# Fitting a nanobody to a bacterial DUF3224 protein

The site on this bacterial DUF3224 domain-containing protein posed a problem of mixed chemistry. Its strands set hydrophobic side chains among charged and polar ones, beside a glycine-rich loop. A nanobody had to cover the greasy surface while compensating any polar groups it cut off from water. All structures and binding outcomes here were computed, and none should be taken as a measurement.

Target sequence: MSVRTMAILTIFCLSTWLTASAESGKETNMNTAQSQTEPRTRAKAKITVQNSEAKPYDQTVSPALVEIRLSETFTGGIDGESPVRALQVLRDDKSACLVSAQRFSGKLGGRQGTFVLQGSETVENGKIKATWFVIPGSGTSDLSGLRGEGGFDGDFGKGSDGWLDYWFE

Starting nanobody: EVQLVESGGGLVKPGGSLRLSCAASGFTLSKYASFWFRQAPGKEREFVSAINTDGSTEYADSVKGRFTISRDNAKNSLYLQMNSLRAEDTAVYYCVTLIVQHKYGVAYWGQGTLVTVSS

Co-folded model of the target and the binder:
Amino acid sequence: MSVRTMAILTIFCLSTWLTASAESGKETNMNTAQSQTEPRTRAKAKITVQNSEAKPYDQTVSPALVEIRLSETFTGGIDGESPVRALQVLRDDKSACLVSAQRFSGKLGGRQGTFVLQGSETVENGKIKATWFVIPGSGTSDLSGLRGEGGFDGDFGKGSDGWLDYWFE
Amino acid sequence: EVQLVESGGGLVKPGGSLRLSCAASGFTLSKYASFWFRQAPGKEREFVSAINTDGSTEYADSVKGRFTISRDNAKNSLYLQMNSLRAEDTAVYYCVTLIVQHKYGVAYWGQGTLVTVSS
Repeated sequence: MSVRTMAILTIFCLSTWLTASAESGKETNMNTAQSQTEPRTRAKAKITVQNSEAKPYDQTVSPALVEIRLSETFTGGIDGESPVRALQVLRDDKSACLVSAQRFSGKLGGRQGTFVLQGSETVENGKIKATWFVIPGSGTSDLSGLRGEGGFDGDFGKGSDGWLDYWFE
Repeated sequence: EVQLVESGGGLVKPGGSLRLSCAASGFTLSKYASFWFRQAPGKEREFVSAINTDGSTEYADSVKGRFTISRDNAKNSLYLQMNSLRAEDTAVYYCVTLIVQHKYGVAYWGQGTLVTVSS
């Protein structure tokens, strides 16, 4: 039974990217949260979805809320498997907004290990924009200390290319 | 091209039955969760029933025990059997499939079929 009689949980879905990034950043103050001063390596991958399922969990009013479960296979500079859980508002206008968490297992730039990505995704007019980042402290094995951020974009119904700009602490 | 086409709506007396059909084309229906939603005049669309990829089903409290969702994979079709119909079931009924790509689903909606329950 995936429907609750009353939902207290409010699912926030970002309608925009993590995006001060649409324009070149110009800052009046130095920000130590800007870990991007370290050299970054970009890894790219093709992403294939497996075993997808969407289950409603709050349908007391429209729009309904759904949990999405799936697995992703990454091929390329990010090479491995990643089960995904996402929460999405079910809309009738072909737009989408969701948040997700997933553990990746495999290789990143030839280094074996695991890490956790937190992400968000917006789809409007068939255009996909997604961002994700490595949860600090989640890297294991050869990926200990991993940091990173990235995303993917593309058109609905076509293949997806993702990337991760990463570095180590 | 993804299409969902509903049929089977009509006028029925209280206590009667109807079976709604939804023919899917352009995708394999059983790979995704599908839904029936309805919208009464002047009201918001509301959830009626869902069937998941594993065949499990969910129902709104207002229709439990009276409505049954099913899927025929050979015909690529979704059904809603509606029994013990009441005036408050009067609505346009929509077939909806949540097609998942990457981490998100896109809801595809049919055109709707009108069900009128009246004496």

Numbering is sequential along each chain, with no antibody scheme. Each mutant was built on the template, meaning the best design so far, and compared with it.

## E58Y, H102R and K103H

Relative to the starting template, E58Y, H102R and K103H left the predicted association about the same, and were not kept. In CDR3, R102 traded a hydrogen bond to target S160 for a salt bridge with target E121. H103 lost the salt bridge to target E72 but hydrogen-bonded to target E72, S100, Q102 and E121. In CDR2, Y58 reached target K55 and P56. Gains and losses may have cancelled.

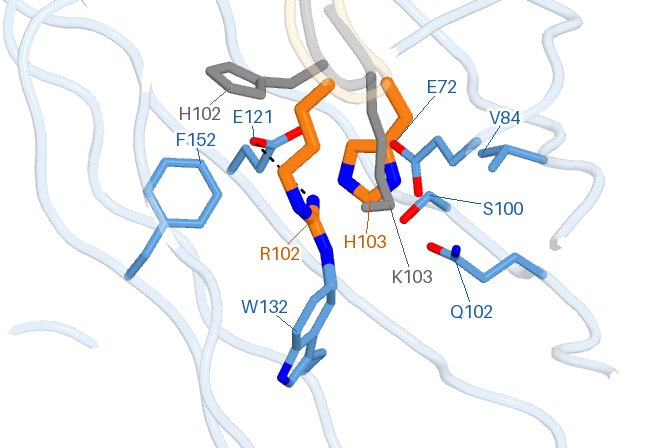
K103H and H102R near target E72, Q102 and E121, with old side chains gray, new ones orange and target residues blue. Here and below, any dashes link polar atoms that lie close in one sampled model; a bond that most other predictions lack is treated as absent in the text.

## H102N

H102N raised the predicted affinity by a large margin, and this mutant became the template. The histidine had rested against target F152 and hydrogen-bonded to S160. Asparagine kept that bond, touched target F156 and added hydrogen bonds to the backbone of target D155, G157 and G159. Its compact amide, both donor and acceptor, probably suited a loop whose glycines left the backbone accessible.

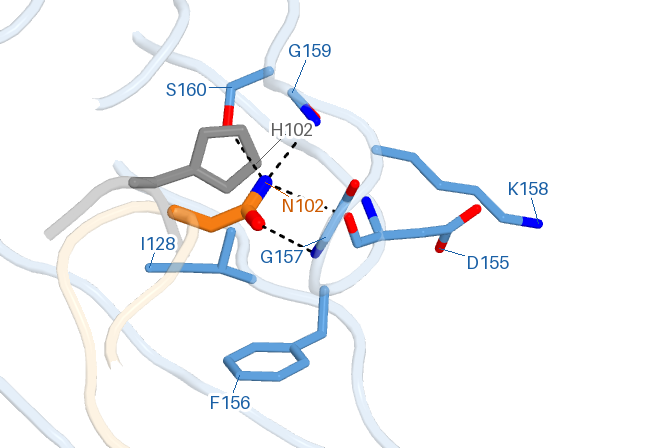
H102N beside the target stretch from D155 to S160.

## A33L, L98I and G105N

In short, the prediction for A33L, L98I and G105N was far worse. In the template, binder A33 grazed target A54, binder L98 lay against target A54 and V66, and the backbone of binder G105 hydrogen-bonded to target Q88. The mutant could not be placed reliably, so crowding from added bulk or altered branching was only a guess.

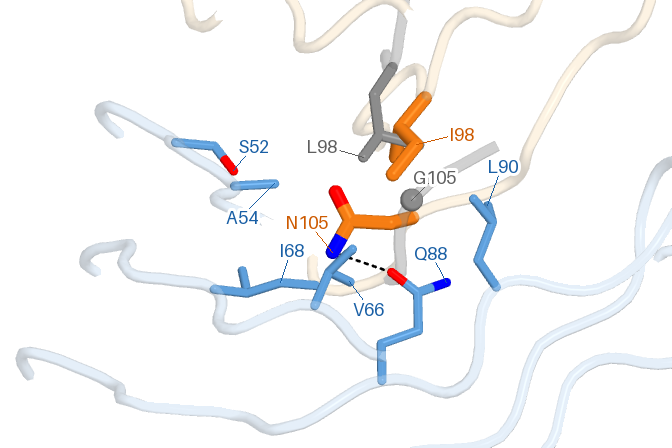
G105N and L98I with target A54, V66 and Q88.

## V100T and N102S

The V100T and N102S mutant was a much weaker predicted binder than the template. Binder T100 kept valine's contact with target S52 but lost A54 and I68. Binder S102 touched target F152 without any of asparagine's hydrogen bonds, and the pose shifted. Serine may have been too short to span the loop, and threonine too polar for its patch.

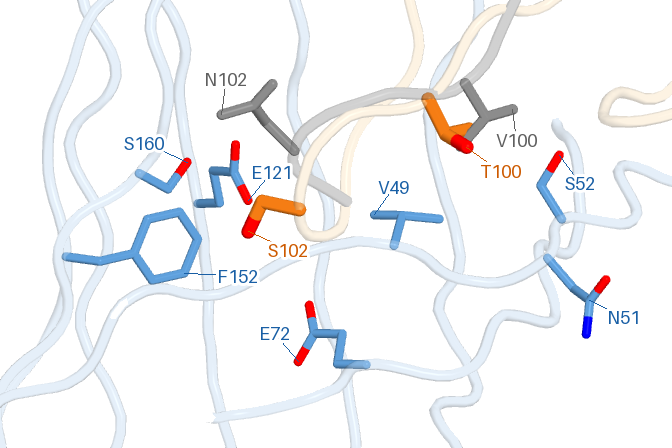
N102S and V100T with target S52, F152 and S160.

## N102H and V106P

Relative to the template, N102H with V106P greatly weakened the modelled association. Histidine gave up the bonds to the target's loop backbone, binder residue 106 moved from target F156 to K94, and the nanobody changed position. Undoing H102N could explain much of the loss, leaving proline's own effect unknown.

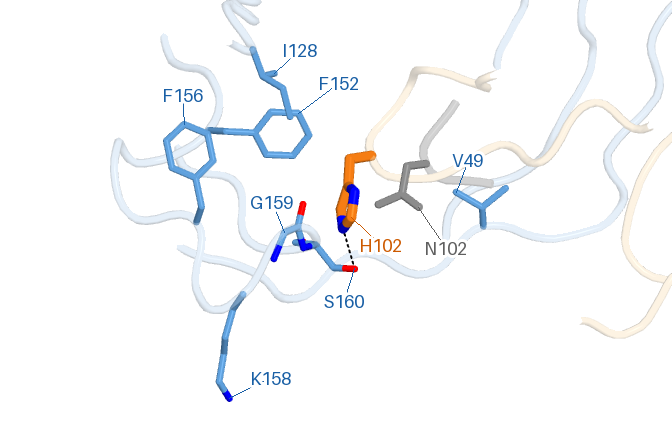
N102H with target F152, F156, G159 and S160.

## N102Y and Y104F

Together, N102Y and Y104F lowered the predicted affinity sharply. Binder Y102 lay against target V49, I128, F152 and S160 but made none of asparagine's hydrogen bonds. Binder F104 kept tyrosine's neighbours, target L98, V123, I128 and F156, and gained others. Broader packing apparently could not replace the polar network.

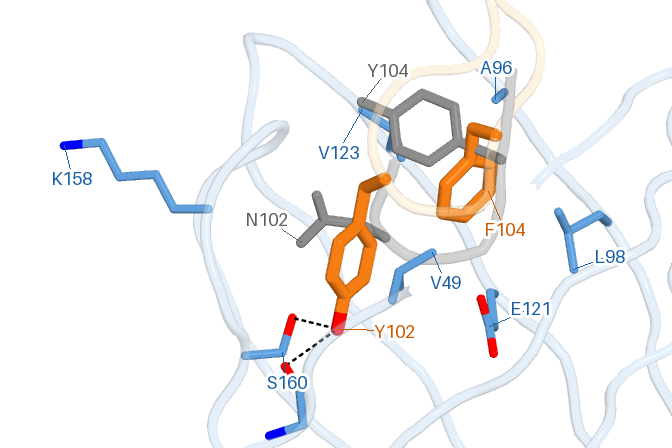
N102Y and Y104F with target V49, L98, V123 and S160.

## N102M, Y104R and V106T

For N102M, Y104R and V106T, the computed verdict was far worse. No dependable structure emerged to explain it. Methionine lacked the amide that had bonded to the target loop, arginine put a charge where tyrosine had met hydrophobic residues, and threonine added polarity where valine had touched target F156. Any of these could have contributed.

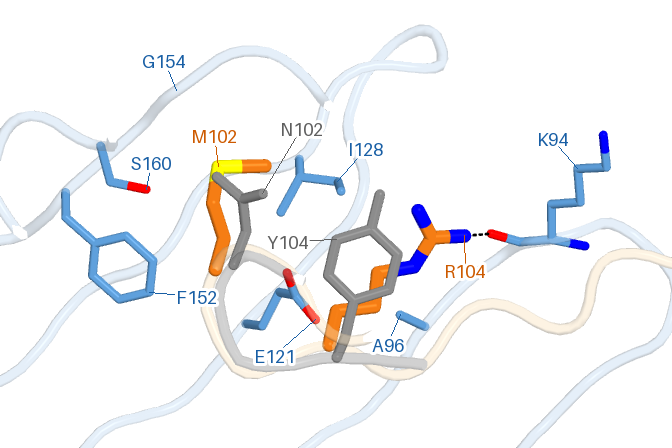
N102M and Y104R with target E121, I128, F152 and S160.

## I99G

The I99G mutant was predicted to be a weaker binder than the template. Isoleucine had leaned on target F156, whereas glycine made no lasting contact, and binder N102 also lost touch with that ring. Removing the side chain probably cost hydrophobic contact and may have loosened CDR3.

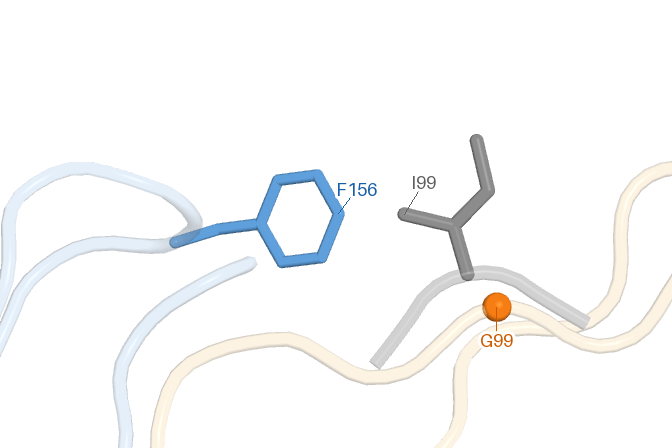
I99G beside target F156.

## K103F

Relative to the template, K103F severely weakened the predicted association. Lysine had formed a salt bridge with target E72 and a hydrogen bond with target Q102, while lying against target V84, E121 and F152. The mutant's placement was uncertain, but a rigid, nonpolar ring could supply neither polar interaction, a likely reason for the loss.

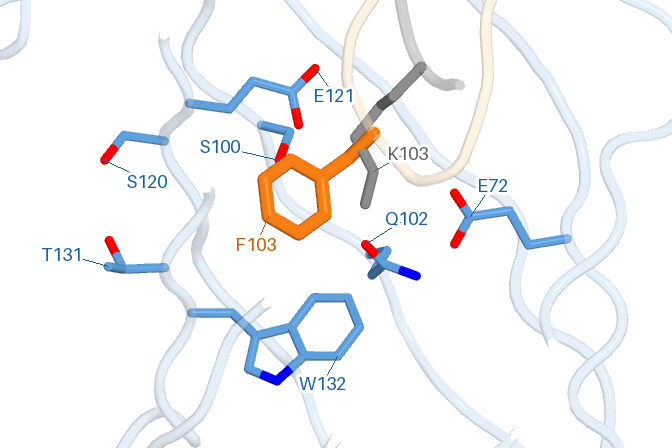
K103F with target E72, Q102, E121 and W132.

## G105N and A107K

G105N with A107K cut the expected affinity steeply. In the template, the backbone of binder G105 bonded to target Q88, and binder A107 only brushed target L90. As with the earlier mutant containing G105N, no trustworthy pose was found. That cast suspicion on asparagine here, although it was never tested alone.

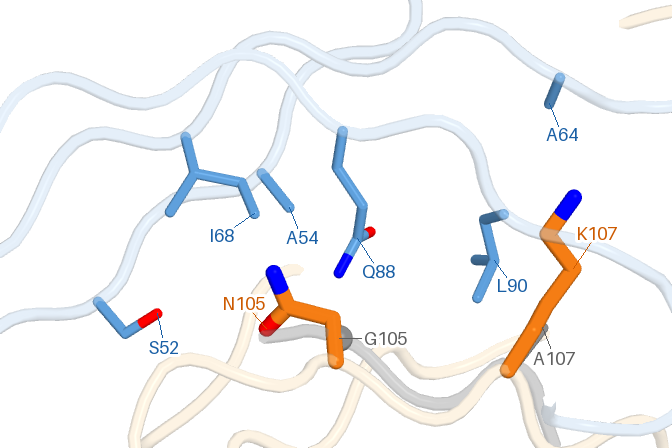
G105N and A107K with target I68, Q88 and L90.

## F35T, E58Y and V106A

In a word, the prediction for F35T, E58Y and V106A was better, and all three entered the template. In CDR1, T35 exchanged phenylalanine's contact with target P56 for a hydrogen bond to target Q59, while binder A33 and F37 gained contacts with P56 and Q59, respectively. Binder Y58 only skimmed target K55, where glutamate had made a salt bridge, and binder A106 stayed against target F156. The smaller side chains may have let their neighbours settle closer, but this mutant alone could not assign credit.

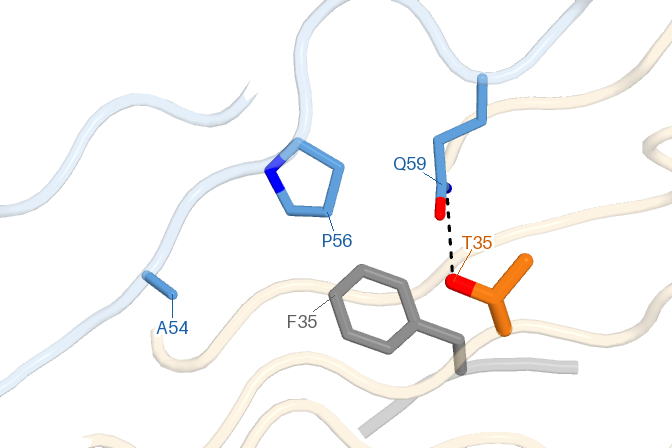
F35T with target A54, P56 and Q59.

## N52Y and G105A

The N52Y and G105A mutant was a stronger predicted binder than the template, and replaced it. In CDR2, Y52 kept asparagine's contact with target K55, extended onto target P56 and hydrogen-bonded to its backbone. Binder A105 preserved the backbone bond to target Q88. Aromatic rings often sit well against proline, while alanine can stiffen a loop, so either change could have helped.

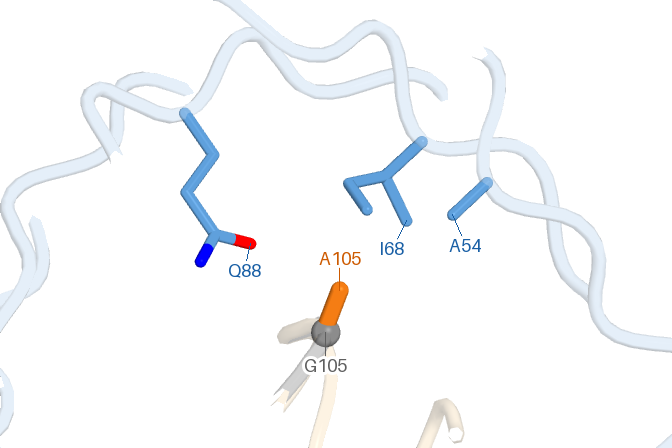
G105A with target A54, I68 and Q88.

## Y52W and Y104W

Relative to the new template, Y52W and Y104W greatly weakened the computed association. Binder W52 still covered target K55 and P56 but lost the backbone hydrogen bond. Binder W104 left target L98 and I128 for Q88 and A96. Nearby, binder N102 lost its bonds to target D155 and G159, though it gained one to K158. The larger rings may have disturbed the fit of CDR3.

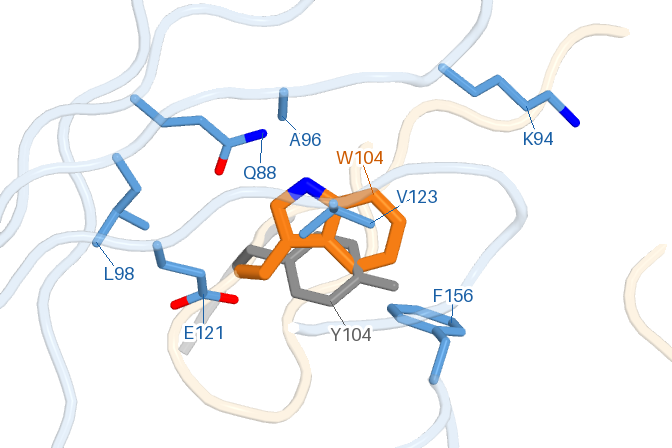
Y104W with target Q88, A96, L98, V123 and F156.

## Q101E, K103R and Y104I

The combined effect of Q101E, K103R and Y104I was a large drop in predicted affinity. Binder E101 kept glutamine's contacts with target F156 and G157. Binder R103 retained the salt bridge to target E72, but not the one that the template's lysine also made with E121. Binder I104 lacked tyrosine's contact with target I128, and binder I99, N102 and Y108 all parted from target F156. Poorer charge pairing and looser packing were both plausible causes.

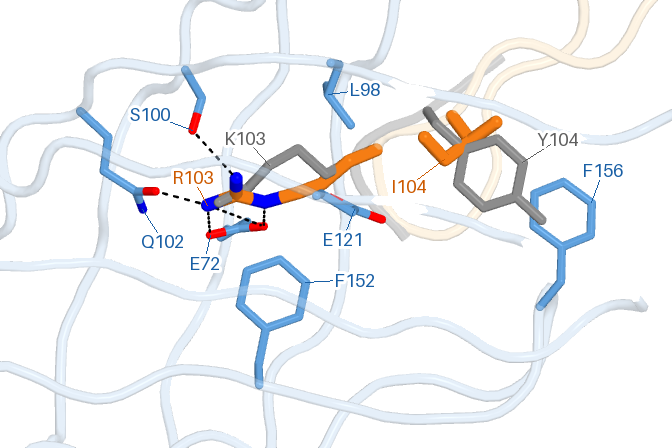
K103R and Y104I with target E72, Q102, E121 and F156.

## I99F, Q101Y and N102A

Summed up briefly, I99F, Q101Y and N102A were predicted to be far worse. Binder F99 lost isoleucine's hold on target F156, while Y101 kept glutamine's neighbours. Binder A102 made only glancing contacts and had no side-chain group to bond with the loop. The salt bridge from binder K103 to target E121 also disappeared, suggesting that the disruption spread along CDR3.

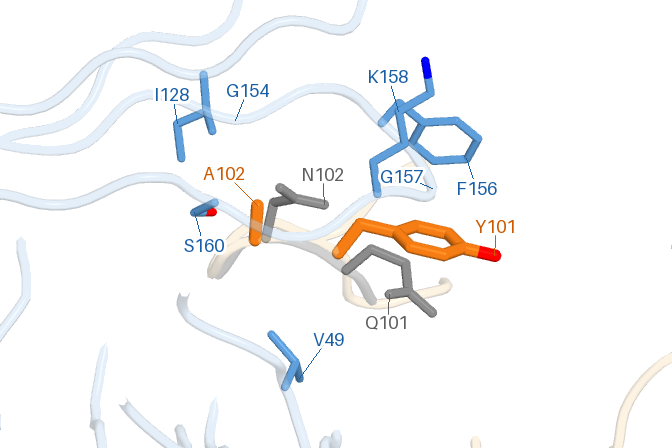
N102A and Q101Y with target F156, G157 and S160.

## A106V

The A106V mutant was a weaker binder than the template in the prediction. Both side chains touched target F156, but with valine, binder Y108 no longer did. The branched side chain may have kept that tyrosine away. This single reversal supported a contribution from V106A to the earlier gain.

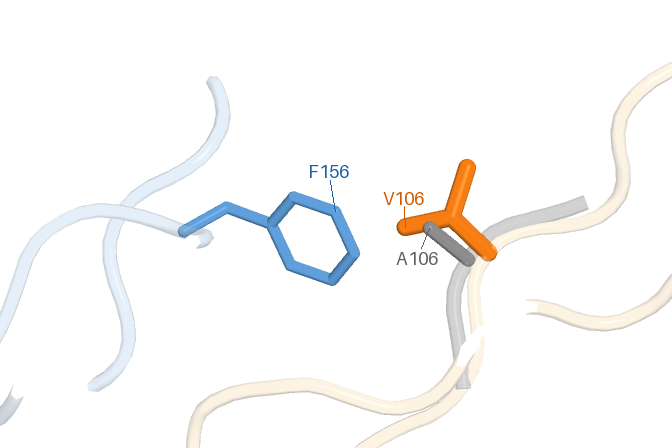
A106V beside target F156.

## V100T and Y104P

Relative to the template, V100T and Y104P weakened the modelled association by a wide margin. Binder T100 hydrogen-bonded to target S52 but gave up A54 and I68. Binder P104 touched target E121 and V123, losing tyrosine's reach to target L98, I128 and F156. Binder N102 also lost its bonds to target D155 and G159 while gaining one to K158, so the changes probably reshaped CDR3 as well as removing hydrophobic contact.

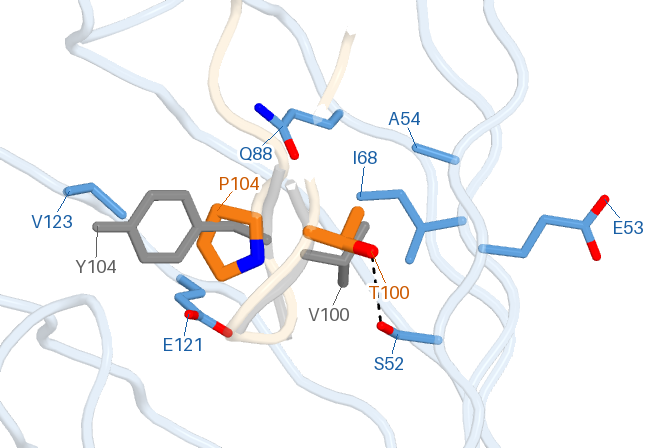
Y104P and V100T with target S52, I68, E121 and V123.

## T35Y, N102S and K103M

T35Y, N102S and K103M drove the predicted affinity far down. Binder Y35 reached target P56 and the backbone of A54, where threonine had lightly touched Q59, but binder Y52 lost P56. Binder S102 bonded only to target S160 and the K158 backbone. Binder M103 kept contact with target V84 and F152 but lacked lysine's salt bridges and hydrogen bond. The lost polar interactions probably outweighed the new contacts.

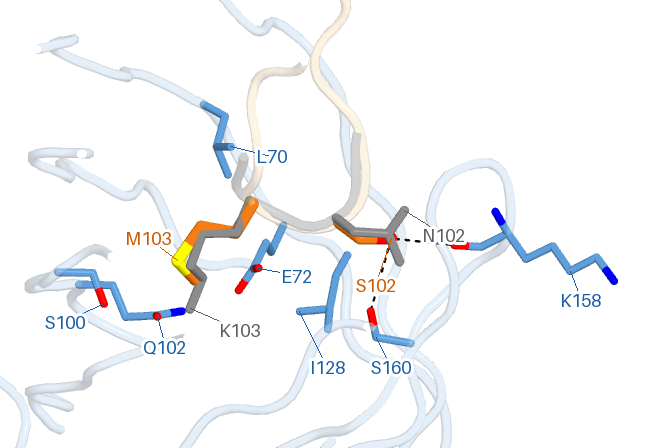
K103M and N102S with target E72, Q102, K158 and S160.

## F35T, N52Y, E58Y, H102N, G105A and V106A together

The best design carried these six changes. It was predicted to bind far better than the starting nanobody, and its interface was modelled with confidence.

Final sequence: EVQLVESGGGLVKPGGSLRLSCAASGFTLSKYASTWFRQAPGKEREFVSAIYTDGSTYYADSVKGRFTISRDNAKNSLYLQMNSLRAEDTAVYYCVTLIVQNKYAAAYWGQGTLVTVSS

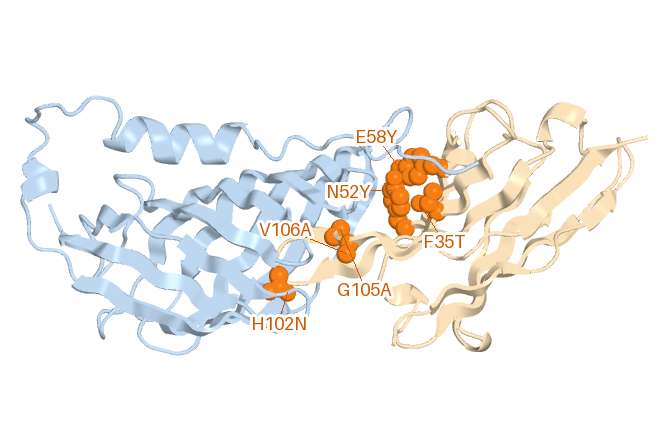
The final complex, with the target pale blue, the binder pale orange and side chains that differ from the start as orange spheres.

## What this target wants from a binder

The predictions favored an interface centred on binder positions 102 to 104. Position 102 was best served by asparagine, bonding to target S160 and the backbone of D155, G157 and G159. Position 103 suited lysine, paired with target E72 and E121 and hydrogen-bonded to Q102. Tyrosine at 104 covered target L98, V123, I128 and F156, although it was never replaced on its own.

Around that core, the preferred designs kept binder I99 and a small alanine at 106 against target F156, with binder L98 and V100 on the hydrophobic patch of target A54, V66 and I68. Tyrosine at binder 52, against target K55 and P56, was favored together with alanine at 105. Binder T35 and Y58 likewise had support only in combination. Framework R45 supplied a salt bridge to target D92 and was not varied.

The predictions argued most directly against histidine at binder 102, phenylalanine at 103, glycine at 99 and valine at 106. Combined changes also cautioned against other replacements for N102 or Y104, threonine at 100 and asparagine at 105. Overall, they favored preserving the hydrogen bonds to the target's loop and the pairing with its glutamates over adding hydrophobic bulk at their expense.